The target is profilin, with the sequence: MSWDSYISSLTQSEWVDDAVILGATPGQESIWASAPGGWLSGVTAAEVKAILNTDRGKLFCNGVTLAGKRCTVVRDALFVDGQFTMDVKMKTSEKEPDPFSLTIGKSISALIIAKGVKDAHGGKVNPPVFDMALYLRKMNM

The starting nanobody was: QVQLVESGGGLVQAGGSLRLSCAASGFTLSGAFAAWYRQAPGKEREWVAAILGPGSATKYADSVKGRFTISRDNAKNTVYLQMNSLKPEDTAVYYCYVVKGREYWGQGTQVTVSA

This is the structural model for those sequences.
Amino acid sequence: MSWDSYISSLTQSEWVDDAVILGATPGQESIWASAPGGWLSGVTAAEVKAILNTDRGKLFCNGVTLAGKRCTVVRDALFVDGQFTMDVKMKTSEKEPDPFSLTIGKSISALIIAKGVKDAHGGKVNPPVFDMALYLRKMNM
Amino acid sequence: QVQLVESGGGLVQAGGSLRLSCAASGFTLSGAFAAWYRQAPGKEREWVAAILGPGSATKYADSVKGRFTISRDNAKNTVYLQMNSLKPEDTAVYYCYVVKGREYWGQGTQVTVSA
């Protein structure tokens, strides 16, 4: 199965300029595909393990990190039936002043992460990720 | 109101062709994941073919590769399944399946392939 096609389906949205798909199975948190020229290809296994932690309250307190970039959790339904998505916003800093919106989706085997373009509302970034996670779950993936 | 309506099924001899249509109303198919499933009597529903989101990327089950072609016409808001070189094993009810914000299923169209 070509995972590059799934990346292309995400980045064809006018609101999404970066994406990554990676394994969600413990010990197999490797990147399956990523968008050319983006930075989500830098997401680490440690970051994936933290995102999949069962203690969801700690994520709201501590935030999450994606490729070394700190994010606040806006909404967490990553383990909620019929949703399986989590919305985060990148924290601003002197080095990175833009608070990009990102959505993380979970299928049975994968995490799907998409990054919004500058000024994209999270409500624009979430739908393509939500649809892909739902589709992949229907495929038993 | 949202609706998926399949058409184009029927009885055909082995080696023949049919084109199935799935017309959507109440939402646009552009940007959606669309697929065809089929269910033979006494068997579980199985995946046949898919179009992945807004692009033209397609995937096929091994049993239909080279014989079936899925396509989408966004202007007509319709997904098609061109079925060539039909075999008796292709006999089934064919269902259109779409994901855009939620799952949508059509009612199905019967395809019967006689020897």

All structures and effects described here came from computation, not from experiments.

Per the model, F33L/G55S probably lowered affinity relative to the starting nanobody. In CDR1, Phe33 had rested against profilin's Asp131, Met132 and Tyr135, while the backbone of CDR2's Gly55 hydrogen-bonded to profilin's Gln12. The variant could not be placed reliably on the target, and this pairing alone could not show which mutation was responsible.

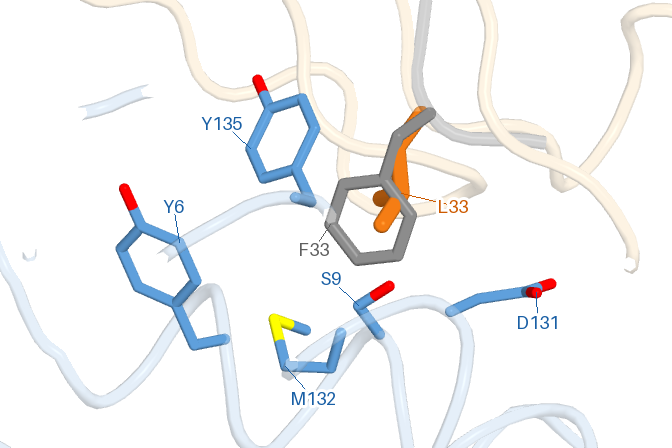
F33L, with the old side chain in gray, the new one in orange and profilin's Tyr6, Ser9, Asp131, Met132 and Tyr135 in blue. Here and below, any dashes link polar atoms that lie close in one sampled model; the text goes by what most predictions agree on, which may be fewer bonds.

G55L: predicted binding deteriorated versus the starting design. No dependable binding mode emerged, so the fate of the hydrogen bond to profilin's Gln12 was unclear. Leucine may have been too bulky for this spot in CDR2.

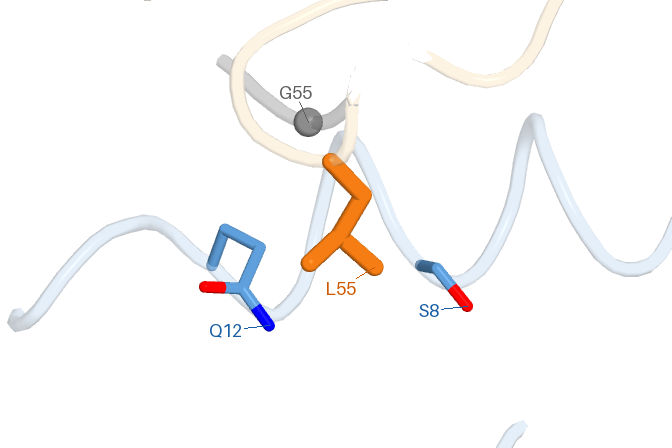
G55L beside profilin's Ser8 and Gln12.

Binding was evaluated for K59H, which was predicted to neither help nor hurt. Lys59 in CDR2 had only grazed profilin's Met1, Ser2 and Ser5, whereas histidine leaned on the target's Met1 and hydrogen-bonded to its Tyr6. The closer contacts brought no evident benefit, and lysine stayed.

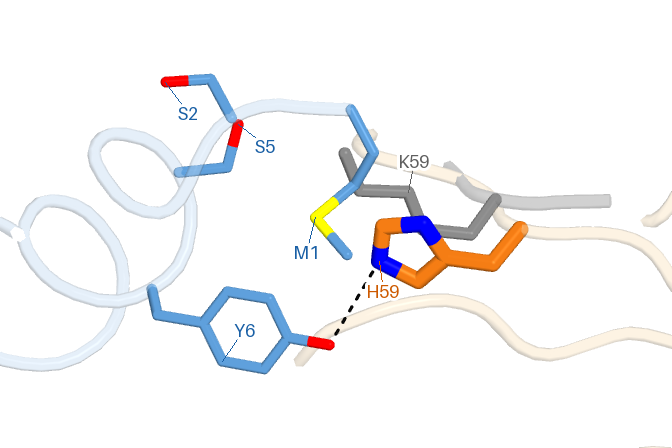
K59H with profilin's Met1, Ser2, Ser5 and Tyr6.

According to the model, F33M probably reduced affinity. The CDR1 ring that had lain against profilin's Asp131, Met132 and Tyr135 was gone, and the complex became uncertain. Methionine is hydrophobic but flexible, so this surface may prefer a flat, rigid side chain.

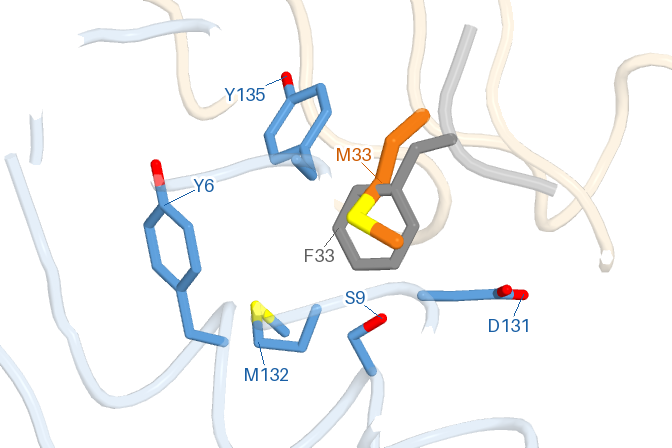
F33M among profilin's Tyr6, Ser9, Asp131, Met132 and Tyr135.

K100D: computed binding fell below that of the starting design, still the best design so far. Lys100 in CDR3 had made only glancing contact with profilin's Asp131, and the variant had no convincing bound arrangement. Putting a negative charge near that aspartate plausibly caused repulsion.

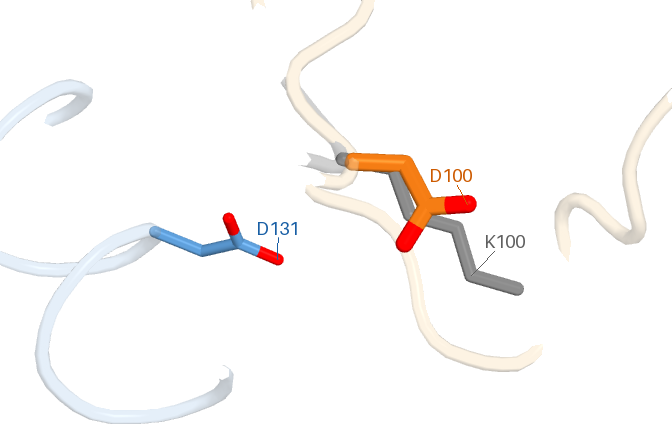
K100D near profilin's Asp131.

Binding was modelled for K100R, which left it about the same. Like lysine, arginine only brushed profilin's Asp131, although the nanobody's Leu52 picked up contact with the target's Ser5. Preserving the positive charge may explain why this swap was tolerated when aspartate was not. It was not kept.

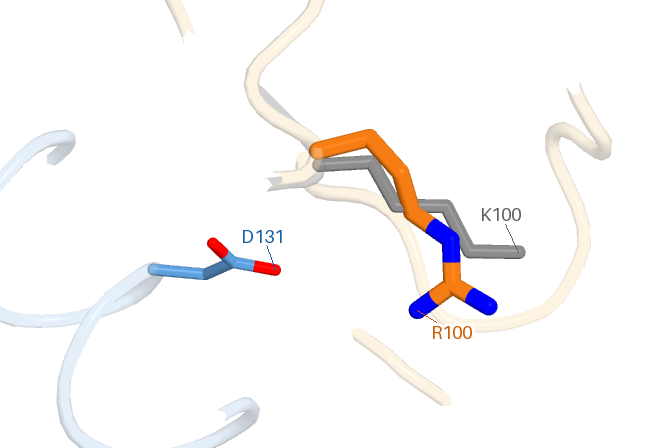
K100R near profilin's Asp131.

Per the model, Y97H probably boosted affinity, and this variant became the best design so far. At this CDR3 position, both tyrosine and histidine sat against profilin's Lys138. Elsewhere, the nanobody's Glu103 gained packing against that lysine and its Leu52 reached the target's Ser5, while its Pro54 lost packing with the target's Gln12. The smaller ring may have let the lysine and glutamate settle closer together.

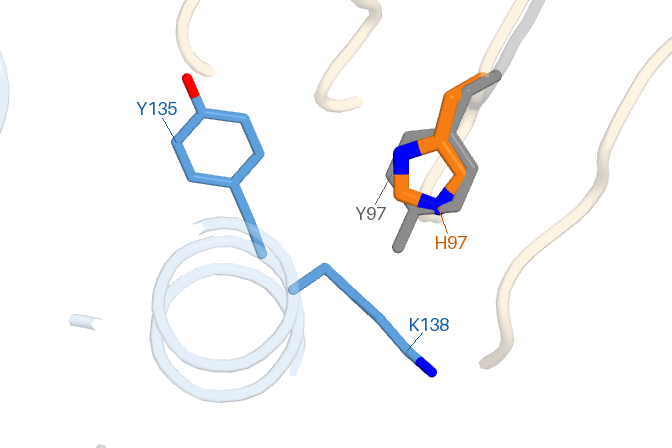
Y97H with profilin's Tyr135 and Lys138.

E103Y: predicted binding deteriorated sharply versus the best design so far. Glu103 in CDR3 had both lain alongside profilin's Lys138 and formed a salt bridge with it. With tyrosine there, no reliable complex was found. A neutral aromatic cannot replace a charge pair, which probably accounted for much of the loss.

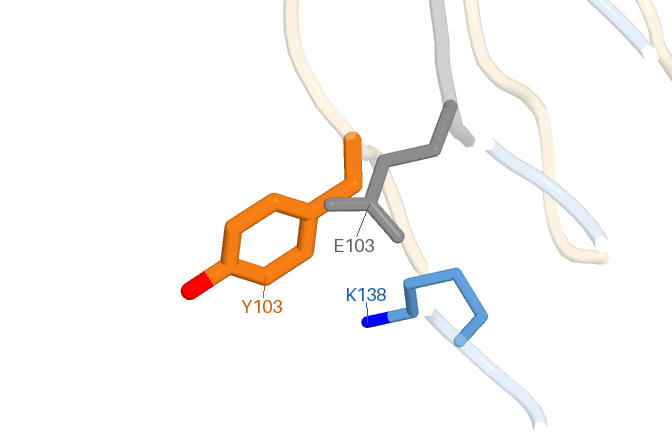
E103Y beside profilin's Lys138.

Binding was evaluated for F33W, which was predicted to help and was carried forward with Y97H. Phenylalanine had contacted Asp131, Met132 and Tyr135 on profilin's C-terminal helix. Tryptophan gave up the aspartate, kept the other two and reached Tyr6 and Ser9 on the target's N-terminal helix. Its larger ring system apparently bridged the helices while keeping the flat face that leucine and methionine lacked.

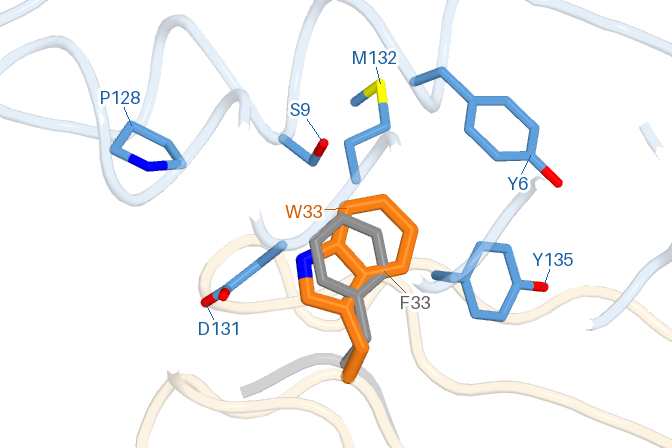
F33W among profilin's Tyr6, Ser9, Pro128, Asp131, Met132 and Tyr135.

The model indicated that G55D probably lowered affinity by a wide margin. By this stage, Gly55 in CDR2 only skimmed profilin's Gln12, and the aspartate pressed against the target's Ser9 instead. Partly burying a carboxylate without a positive partner is costly, which could have outweighed the new contact.

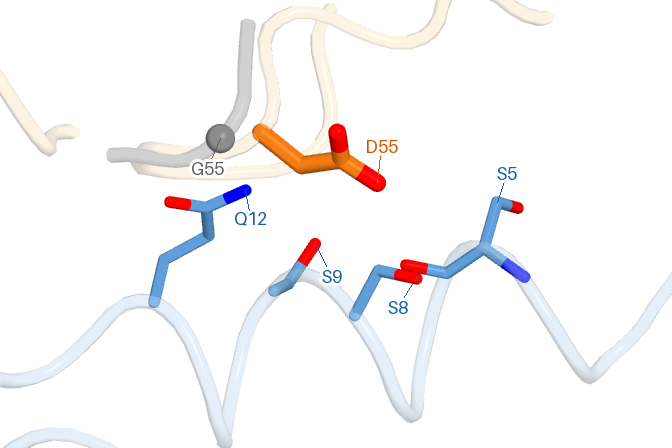
G55D with profilin's Ser5, Ser8, Ser9 and Gln12.

R102Y: modelled binding weakened versus the best design so far. Arg102 in CDR3 had lightly touched profilin's Phe130 and Leu134. Tyrosine kept only a faint contact with that leucine, against which the nanobody's Glu103 now packed. These small shifts did not explain the decline.

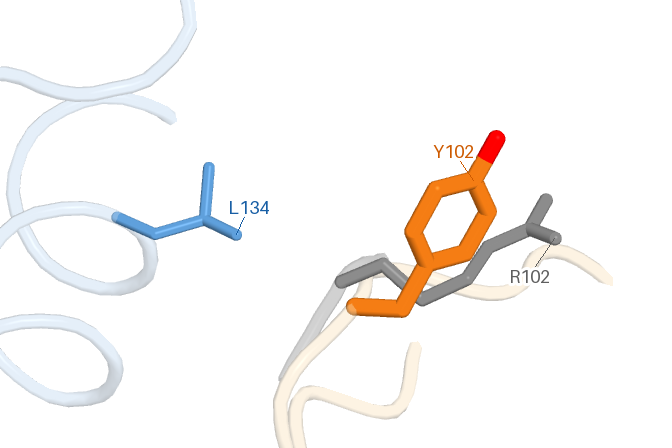
R102Y near profilin's Leu134.

Binding was evaluated for G55A/V99I, which was predicted to strengthen it, and both mutations were kept. Where glycine had just grazed profilin's Gln12, Ala55 nestled against the target's Ser8 and Ser9. In CDR3, Ile99 met the same target residues as valine had: Asp131, Leu134 and Tyr135. Each mutation added one carbon and may have filled a small gap, but neither was tested alone, so the credit belonged to the pair.

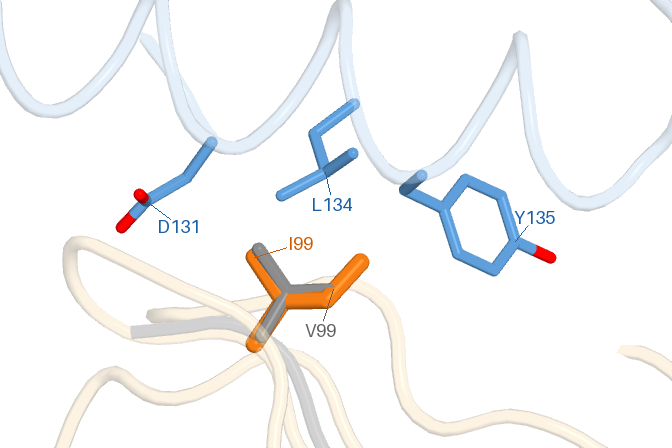
V99I with profilin's Asp131, Leu134 and Tyr135.

Per the model, L52V probably cut affinity severely. Leu52 in CDR2 had spanned both helices, touching profilin's Ser5, Tyr6 and Tyr135, and of these valine retained only Tyr6. Valine is also hydrophobic, but it is shorter and branches nearer the backbone, so it seemingly lacked the reach.

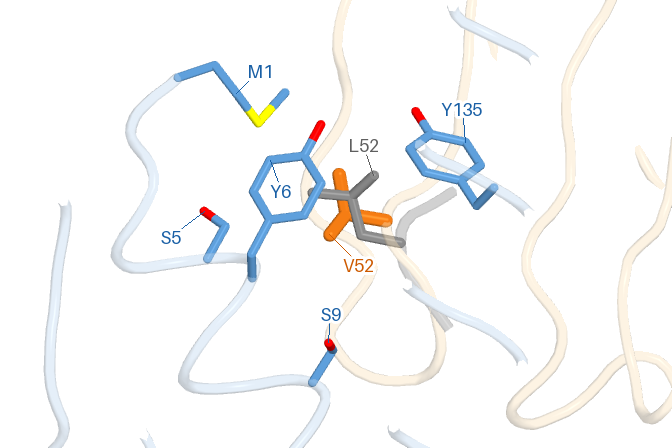
L52V among profilin's Met1, Ser5, Tyr6, Ser9 and Tyr135.

A55L: computed binding dropped far below that of the best design so far. Leucine kept alanine's contacts with profilin's Ser8 and Ser9 and added its Gln12, so lost contact at this position was not the explanation. Together with the earlier G55L result, this suggested that a large hydrophobic group fitted poorly against this polar stretch of helix.

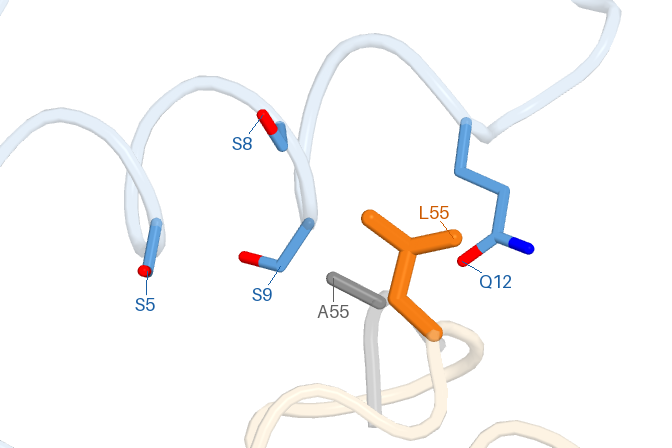
A55L with profilin's Ser5, Ser8, Ser9 and Gln12.

Binding was evaluated for W33Q, which was predicted to hurt it badly. Tryptophan's packing against profilin's Tyr6, Ser9, Met132 and Tyr135 gave way to marginal contacts with its Ser9, Asp131, Met132 and Tyr135. The nanobody's Pro54 also lost its packing with the target's Ser9, as did its Ala55 with the target's Ser8 and Ser9. The big CDR1 ring may therefore have helped seat CDR2 as well, something a slim polar side chain could not do.

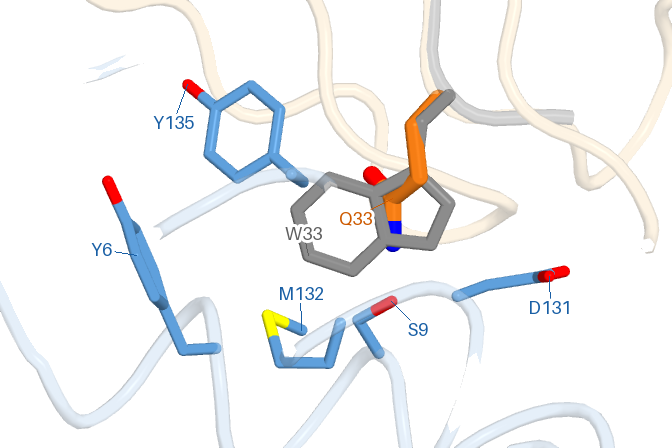
W33Q among profilin's Tyr6, Ser9, Asp131, Met132 and Tyr135.

According to the model, R102L probably lowered affinity. Arginine's light touches on profilin's Phe130 and Leu134 disappeared, and leucine made no consistent contact with the target. Such slight contacts hardly explained the result. Since both replacements at this CDR3 position removed a positive charge, longer-range electrostatics may have contributed.

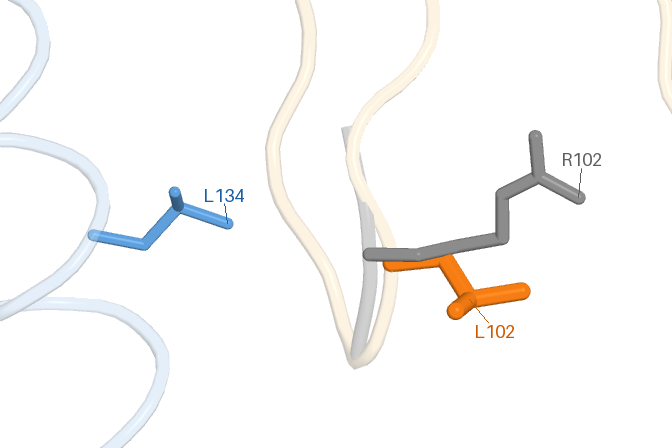
R102L near profilin's Leu134.

The best design overall carried F33W/G55A/Y97H/V99I. Its interface was modelled with confidence, and it was predicted to bind far better than the starting nanobody.

Its sequence was: QVQLVESGGGLVQAGGSLRLSCAASGFTLSGAWAAWYRQAPGKEREWVAAILGPASATKYADSVKGRFTISRDNAKNTVYLQMNSLKPEDTAVYYCHVIKGREYWGQGTQVTVSA

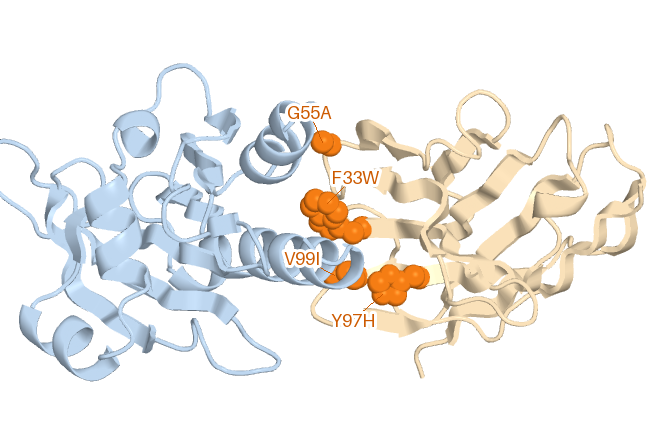
The whole final complex, with profilin in pale blue, the nanobody in pale orange and the side chains changed by F33W/G55A/Y97H/V99I as orange spheres.

Taken together, the predictions favored a binder that lay across both of profilin's terminal helices. That called for a large aromatic at nanobody position 33, with tryptophan the best of those tried, and a hydrophobic side chain with leucine's reach at 52, both contacting the target's Tyr6 and Tyr135. Around profilin's Lys138, the preferred partners were glutamate at 103 for the salt bridge and histidine over tyrosine at 97. A small alanine at 55 and an isoleucine at 99 were favored as a pair, and positive residues at 100 and 102 seemed worth keeping despite their scant contact.

In the final model, the nanobody's Trp47, Ala50 and Pro54 added packing against profilin's Met139, its Tyr135, and its Ser9 and Gln12, respectively, and the backbone of the nanobody's Gly101 hydrogen-bonded to the target's Asp131. None of those positions was varied. The nanobody's Lys59 hydrogen-bonded to the backbone of profilin's Ser2, though histidine had done about as well there earlier.

The changes the predictions argued against were removing the ring at nanobody position 33, shortening 52, putting bulk or negative charge at 55, making 100 acidic, replacing the arginine at 102 with a neutral residue and breaking the salt bridge at 103.